# Minibinder mutations at an antitoxin surface

A lone histidine sits on a helix in this binding site, which also offers a hydrophobic patch and several charged side chains. The target is an antitoxin Xre/MbcA/ParS-like toxin-binding domain-containing protein from Pseudorhodoferax.

Target sequence: MTRQSEANRDADADDVRLGWVHDGSLITPERLGEACGQSSDALEEACERNELFRLKVGELWFYPAVFACFSLDDVHRINRALKGDDEVDKFIFWHRRHGGLGGRDVSQALRQGMVDRVLELALGWSEERGLA

Starting minibinder, 92 residues: MTYEEARELLETMSEDEIEEFVLELLEDPEFQEFLHLLLGSRFKEAGSPEEVAEAIRERMEKDPEYRAFWRRYGKSIIELHYEQAEEARRRQ

Structure prediction before any mutation:
């Protein structure tokens, strides 16, 4: 049971991530790099500084497409506020609706200039997970 | 084939045609290598690109839900393959 449940969880997680590639929510390093004017190596270095994060699907790495939609400074600030090493949890933060944003998702809030509110929310997100 | 040509071609295909195209591409060594990278961890007992492709073909034959997976995601997976292939050529 436990071993089978773990295998089912791994397969389910891979299906979820592949679904995000399918719907365009995850993009290749090359496409993010083109949008940001950065090499793939520079993107990896930003990940080491917690300025970006990426998700693995199989042996391939992908970035949230939303990182291409906003200023890199804002993206970096928000990601540095998201503590921890759970990239799926961070991806969910970026894409779910939040009561603290009036029911908006992060992209909607950022388009309305609510960067400071998103930063406060990101810090609170980390505290709720015991990572502050 | 370029990434844009692949996208245009795939937009014209039905789900049945996409499934057939996947089955054709499973014979292509470059697609096999790509699938080994993308999906190989799901087939831990298969160690080579050829073995992964064979496992995929066998599962598609036996499992209607797995065929449905390829009918749903096949377009995006094929598009990704051609994108990666095009990027690899640019790095030369």
């Amino acid at each position: 049971m436990t071993r089978q449940s773990e295998a089912n969880r791994d397969a389910d997680a891979d299906d979820v991530r592949l679904g995000w590639v399918h719907d365009g929510s995850l993009i290749t390093p090359e496409r993010l790099g083109e949008a940001c004017g950065q090499s793939s190596d520079a993107l990896e270095e930003a990940c080491e500084r917690n300025e970006l994060f990426r998700l693995k699907v199989g042996e391939l790495w992908f970035y949230p497409a939303v990182f291409a939609c906003f200023s890199l400074d804002d993206v970096h600030r928000i990601n540095r506020a998201l503590k921890g090493d759970d990239e799926v949890d961070k991806f969910i933060f970026w894409h779910r609706r939040h009561g603290g944003l009036g029911g908006r998702d992060v992209s909607q809030a950022l388009r309305q200039g609510m960067v400071d509110r998103v930063l406060e929310l990101a810090l609170g997100w980390s505290e709720e997970r015991g990572l502050a | 084939m370029t990434y844009e040509e692949a996208r245009e071609l795939l937009e014209t295909m039905s789900e049945d045609e996409i499934e057939e195209f996947v089955l054709e591409l499973l014979e292509d060594p470059e697609f096999q290598e790509f699938l080994h990278l993308l999906l190989g961890s799901r087939f831990k007992e298969a160690g080579s690109p050829e073995e992964v492709a064979e496992a995929i073909r066998e599962r598609m034959e036996k499992d209607p839900e797995y065929r449905a997976f390829w009918r749903r995601y096949g377009k995006s997976i094929i598009e990704l393959h051609y994108e990666q292939a095009e990027e690899a050529r640019r790095r030369q």

All structures and binding effects here are computed, not measured. Each design mutates the reference, meaning the best binder so far.

## p.Tyr3Lys + p.Phe69Leu + p.Arg91Gln

Binder Tyr3, in helix 1, hydrogen-bonds to target Arg31. In helix 5, Phe69 rests against target Leu18 and Arg91 pairs with target Glu30. What does replacing all three do?

Result: The design ranks far lower, with no reliable placement. Losing aromatic rings may matter, but no mutation is isolated.

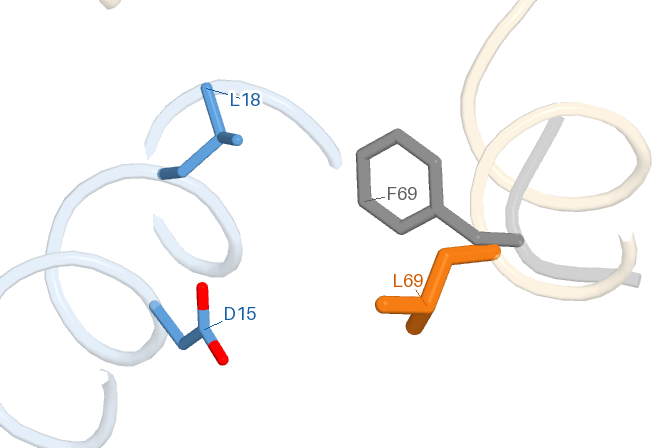
Binder p.Phe69Leu, with the old side chain gray, the new one orange, and target Asp15 and Leu18 blue. Throughout, dashed lines are the polar contacts of just the one model drawn; a bond that most other predictions lack is treated as absent in the text.

## p.Leu38Glu + p.Phe69Leu + p.Arg91Lys

Binder Leu38, in helix 3, touches target Leu18, Val57 and Leu60. How does glutamate fare there, alongside smaller residues at 69 and 91?

Result: This is predicted to be very harmful, and the binding mode is uncertain. Burying a charge among hydrophobic side chains is probably costly.

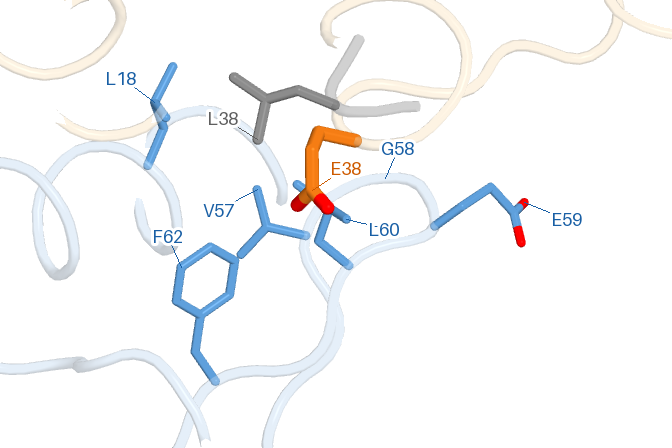
Binder p.Leu38Glu, overlaid on the earlier pose near target Leu18, Val57 and Leu60.

## p.Tyr3Trp + p.Ile77Tyr + p.Glu83Gln

In binder helix 5, Glu83 hydrogen-bonds to target Thr28 and forms a salt bridge with target Arg31, while Ile77 grazes target Leu18. What if 83 turns neutral and positions 3 and 77 grow?

Result: The combination is computed to be strongly unfavorable. No clear pose emerges; the lost charge pair or the added bulk could be responsible.

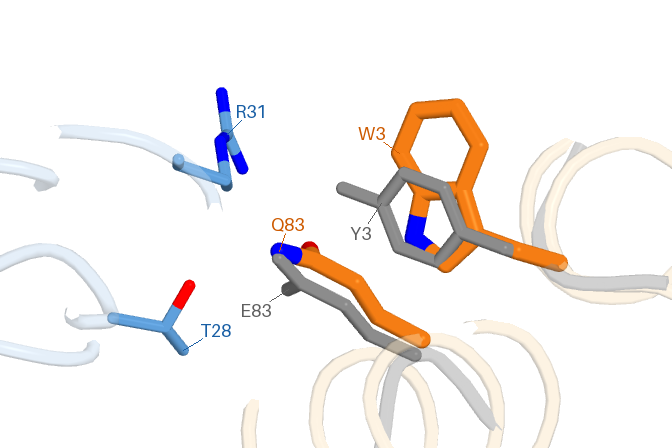
Binder p.Glu83Gln + p.Tyr3Trp, overlaid on the earlier pose near target Thr28 and Arg31.

## p.Leu37Ala + p.Gln84Ile + p.Ala85Val

Binder Leu37, in helix 3, contacts target Leu60 and shares a backbone hydrogen bond with target Glu59. In helix 5, Gln84 brushes target Thr28 and Glu30, and Ala85 has no steady partner. What follows from trimming 37 and making the others more hydrophobic?

Result: It ranks lower. The binder sits differently, with Ala37 against target Glu30 and Ile84 skimming target Thr28 and Arg31. Leucine may help hold the original orientation.

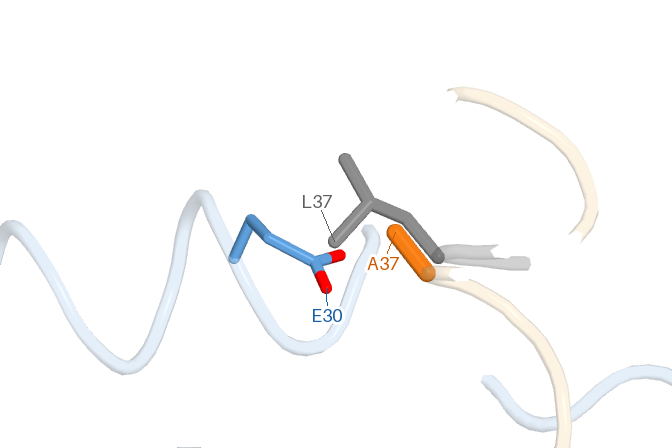
Binder p.Leu37Ala near target Glu30, with the old binder overlaid on the new pose.

## p.Tyr73Ala + p.Ser76Arg

In binder helix 5, Tyr73 lies against target Gly19 and His22, and Ser76 hydrogen-bonds to that histidine. What if the first shrinks and the second grows?

Result: The pair is predicted to be very harmful, leaving no dependable pose. Alanine may leave a gap, and arginine may crowd the histidine.

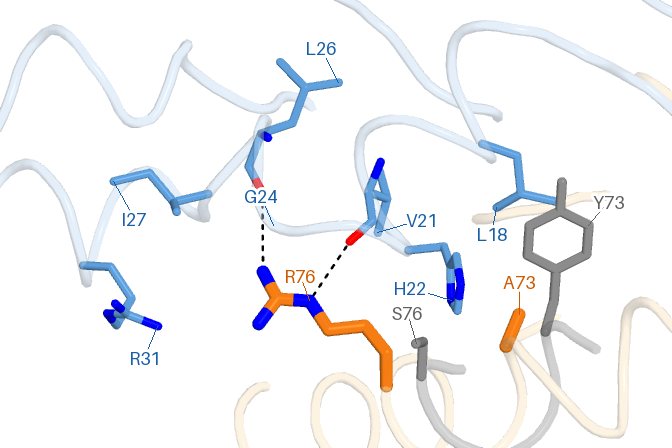
Binder p.Ser76Arg + p.Tyr73Ala, with target Leu18, Val21 and His22.

## p.His36Met + p.Gln84Leu

Binder His36, in helix 3, has no lasting target contact, and Gln84 only a marginal one. How do hydrophobic replacements fare?

Result: They rank far lower, and the binder's placement is unresolved. The original contacts do not explain this.

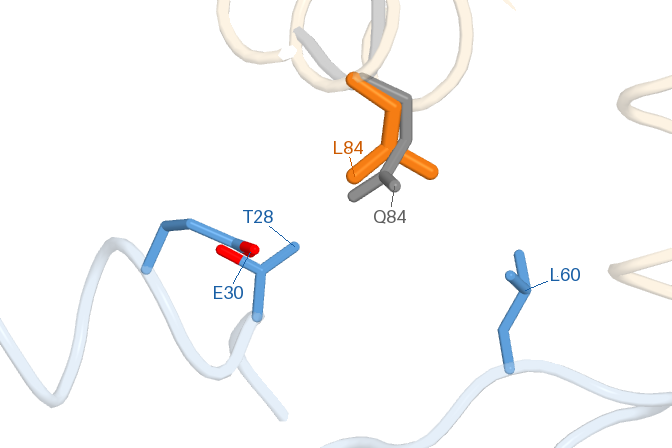
Binder p.Gln84Leu, overlaid on the earlier pose with target Thr28, Glu30 and Leu60.

## p.Tyr3Phe + p.Leu38Phe + p.Tyr73Val

Binder Tyr3 loses its hydroxyl beside target Arg31, Leu38 gains a ring at the hydrophobic patch, and Tyr73 loses one beside target His22. What is the net effect?

Result: The set is computed to be highly unfavorable, with no trustworthy pose. Crowding at 38 and lost packing at 73 are plausible causes.

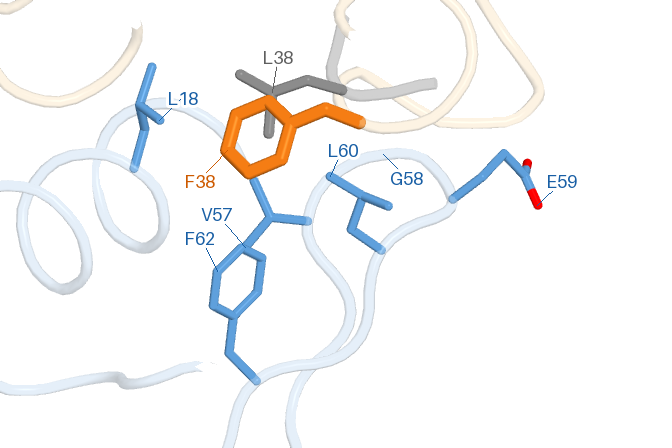
Binder p.Leu38Phe, overlaid on the earlier pose near target Leu18, Val57 and Leu60.

## p.Leu37Thr + p.Ser76Leu + p.Glu83Asn

These binder residues meet target Leu60, His22 and Arg31, respectively. What if 37 turns polar, 76 nonpolar and 83 neutral?

Result: This design ranks far below the reference and has no settled placement. It may sacrifice packing, a hydrogen bond and a salt bridge together.

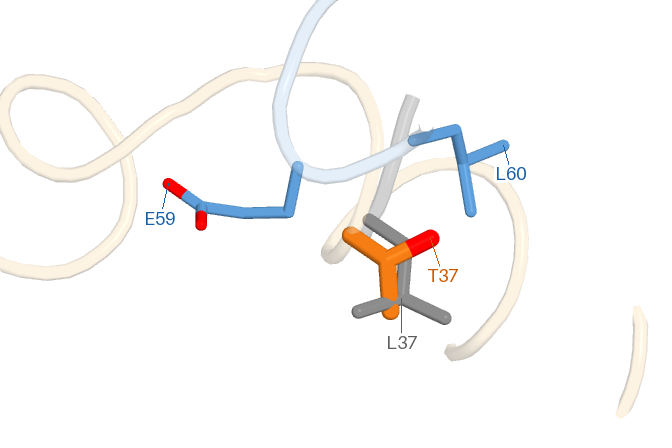
Binder p.Leu37Thr, overlaid on the earlier pose near target Glu59 and Leu60.

## p.Phe34Ile + p.Leu38Ile + p.Glu87Asp

Binder Phe34 and Leu38, in helix 3, both touch target Leu60. In helix 5, Glu87 lies against target Glu30 and near target Glu34. What do new shapes with similar chemistry do?

Result: They are predicted to be very harmful, and the pose is uncertain. Isoleucine branches close to the backbone and may fit the patch poorly.

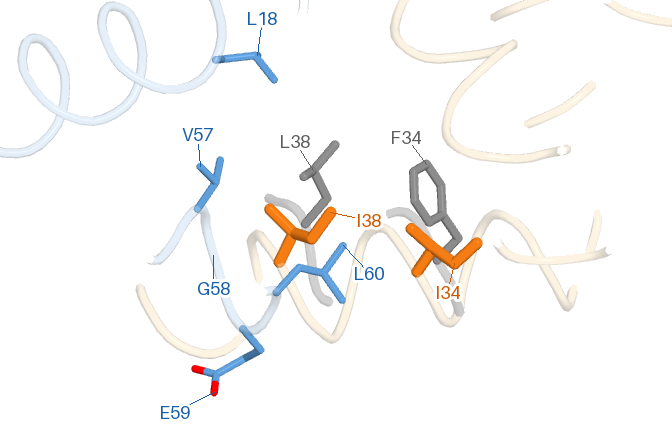
Binder p.Leu38Ile + p.Phe34Ile, overlaid on the earlier pose near target Leu18, Val57 and Leu60.

## p.Leu37Val + p.Ile77Ser

Binder Leu37 leans on target Leu60, while Ile77 only just reaches target Leu18. What happens when both shrink?

Result: The pair ranks far lower, without a reliable pose. Valine may lack the reach, and serine could loosen the binder's own packing.

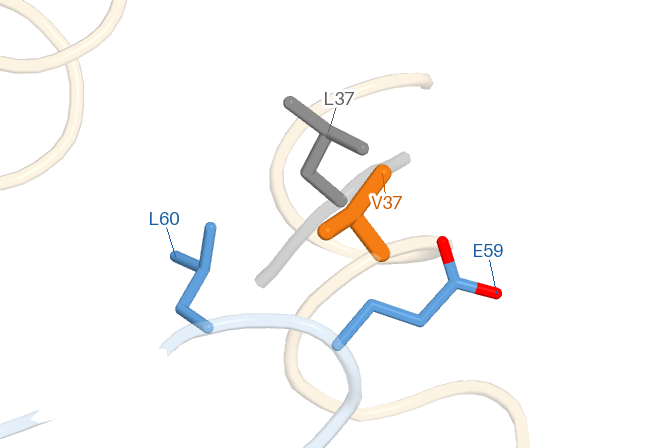
Binder p.Leu37Val, with target Glu59 and Leu60.

## p.Arg42Phe + p.Phe69Ile

Binder Arg42, in a loop, forms salt bridges with target Asp14 and Asp15 and hydrogen-bonds to the former's backbone. How does phenylalanine fare there, with isoleucine replacing binder Phe69 beside target Leu18?

Result: Together they are computed to be strongly unfavorable. No convincing complex emerges, perhaps because phenylalanine cannot complement the aspartates or isoleucine packs less well.

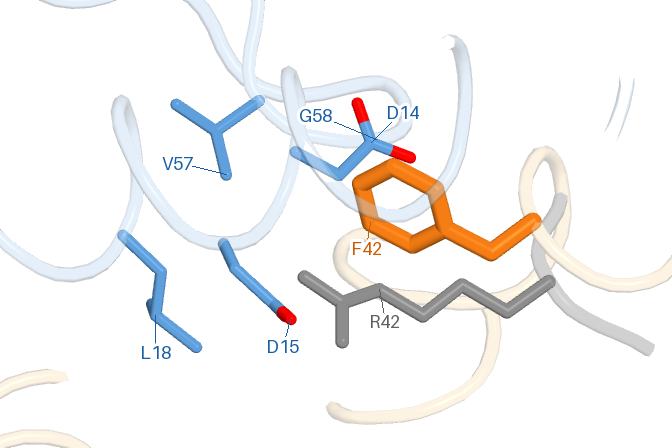
Binder p.Arg42Phe, overlaid on the earlier pose near target Asp14 and Asp15.

## p.Ala55Ser + p.Glu87Phe

Binder Ala55, in helix 4, has no steady target contact. Binder Glu87 holds a negative charge beside target Glu30 and Glu34. What do serine and phenylalanine bring?

Result: The pair is predicted to be helpful, and this design replaces the start as the reference. Binder Phe87 lies across target Glu30, Arg31 and Glu34, probably relieving repulsion while covering their side-chain carbons. Binder Ser55 gains no contact, though a contribution cannot be excluded.

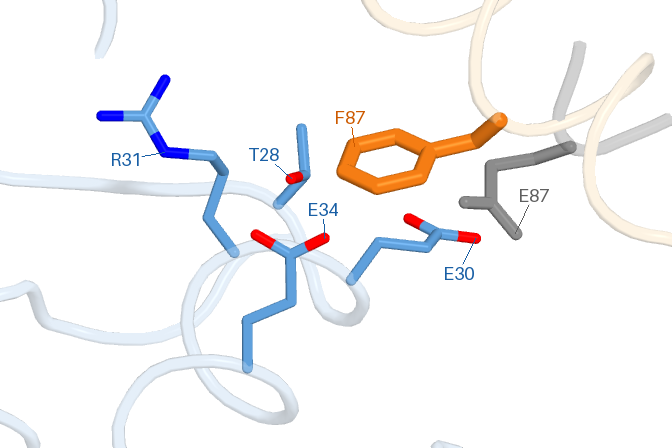
Binder p.Glu87Phe, with target Glu30, Arg31 and Glu34.

## p.Leu38Met + p.Phe69Tyr

Binder Leu38 now touches target Val57, Leu60 and Phe62, and binder Phe69 still meets target Leu18. What do a flexible chain and an added hydroxyl do?

Result: The design ranks lower. Binder Met38 keeps only target Leu60, while binder Tyr69 shifts to hydrogen-bond with target His22, which binder Ile77 also contacts. These gains apparently do not repay the lost hydrophobic packing.

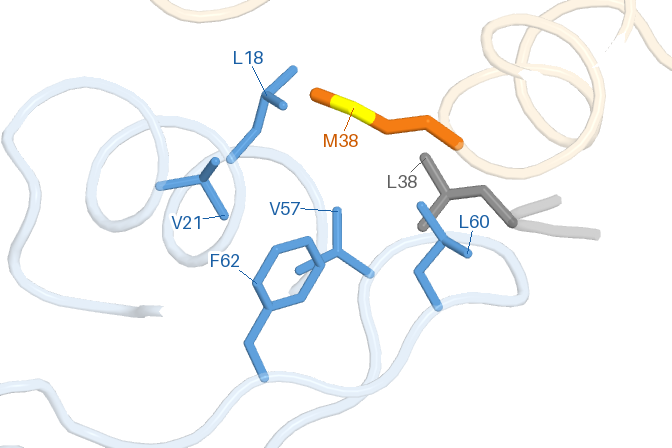
Binder p.Leu38Met, with target Val57, Leu60 and Phe62.

## p.Leu38Gln + p.Arg42Phe + p.Glu65Ile

In the reference, Leu38 occupies the hydrophobic patch, Arg42 pairs with target Asp15, and Glu65 in helix 5 grazes target Gln4. What if the first turns polar and the others hydrophobic?

Result: This is computed to be very unfavorable, with the placement in doubt. Positions 38 and 42 probably both mismatch their surroundings.

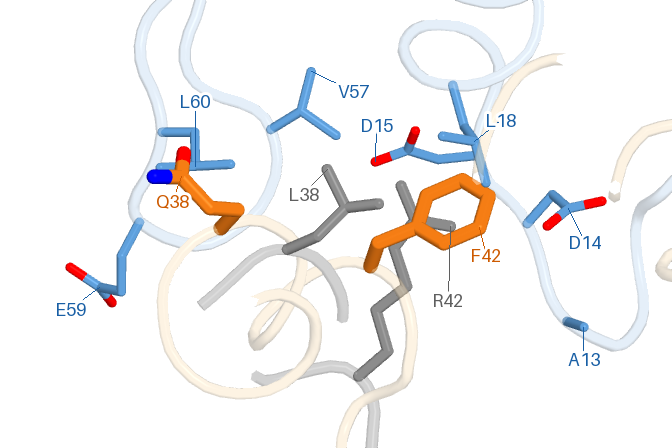
Binder p.Arg42Phe + p.Leu38Gln, overlaid on the earlier pose near target Asp15, Val57 and Leu60.

## p.His36Arg + p.Glu45Ser + p.Ser76Thr

Binder His36 and loop residue Glu45 lack steady target partners, whereas Ser76 hydrogen-bonds to target His22. What comes of two charge changes and an extra methyl group?

Result: The design ranks higher and becomes the reference. Binder Thr76 keeps the hydrogen bond and, like binder Leu80, gains contact with target Val21. Binder Leu38 adds a backbone hydrogen bond to target Gly58, while binder Leu37 loses packing against target Glu59.

Threonine's mix of hydroxyl and methyl is a likely explanation. Binder Arg36 and Ser45 make no lasting contacts, but a less negative binder could also suit this acidic site.

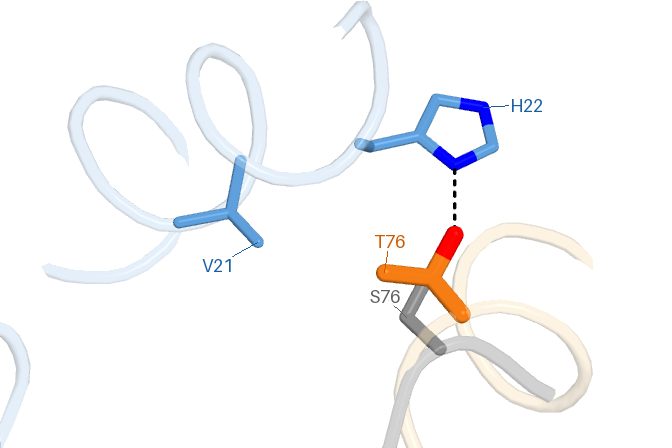
Binder p.Ser76Thr, with target Val21 and His22.

## p.Arg90Glu + p.Arg91Lys

At the end of binder helix 5, Arg90 and Arg91 form salt bridges with target Glu34 and Glu30, respectively. What if one charge is reversed and the other kept?

Result: The pair is predicted to be harmless, ranking about the same, and the reference stays. Neither new residue holds a target contact, suggesting that these bridges contribute little.

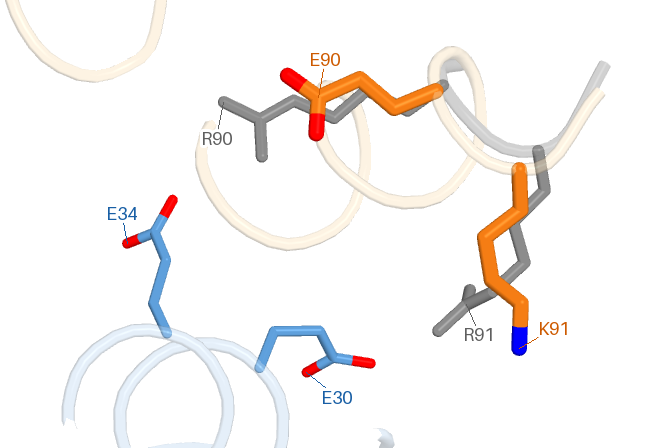
Binder p.Arg90Glu + p.Arg91Lys, with target Glu30 and Glu34.

## The best design

The overall best carries p.His36Arg + p.Glu45Ser + p.Ala55Ser + p.Ser76Thr + p.Glu87Phe. It ranks far higher than the start, and its interface is predicted with confidence.

Final sequence: MTYEEARELLETMSEDEIEEFVLELLEDPEFQEFLRLLLGSRFKSAGSPEEVAESIRERMEKDPEYRAFWRRYGKTIIELHYEQAEFARRRQ

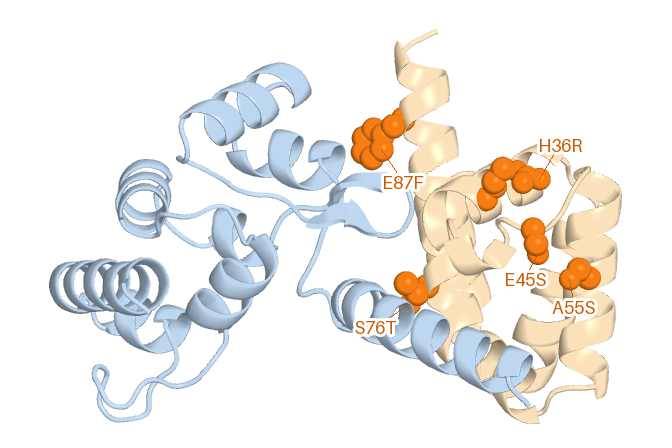
The final complex, with the target pale blue, the binder pale orange and the mutated side chains as orange spheres.

## What this target wants

The predictions favor hydrophobic binder residues Phe34, Leu37 and Leu38 around target Leu60, with backbone hydrogen bonds to target Gly58 and Glu59. They also favor keeping the binder's aromatic Phe69 and Tyr73 over target Leu18, and its Leu80 against target Val21 and Phe62.

Beside target His22, the preferred design has a small hydroxyl-bearing residue, threonine, at binder position 76. Further along, it has an acid at 83 for target Arg31 and an uncharged ring at 87 for target Glu30 and Glu34. The salt bridges from binder positions 90 and 91 appear dispensable.

The predictions discourage shortening binder Leu37, replacing its Leu38, Phe69 or Tyr73, neutralizing its Glu83, and making positions 42 or 84 hydrophobic. Because every design changes several residues, each of these preferences remains an inference.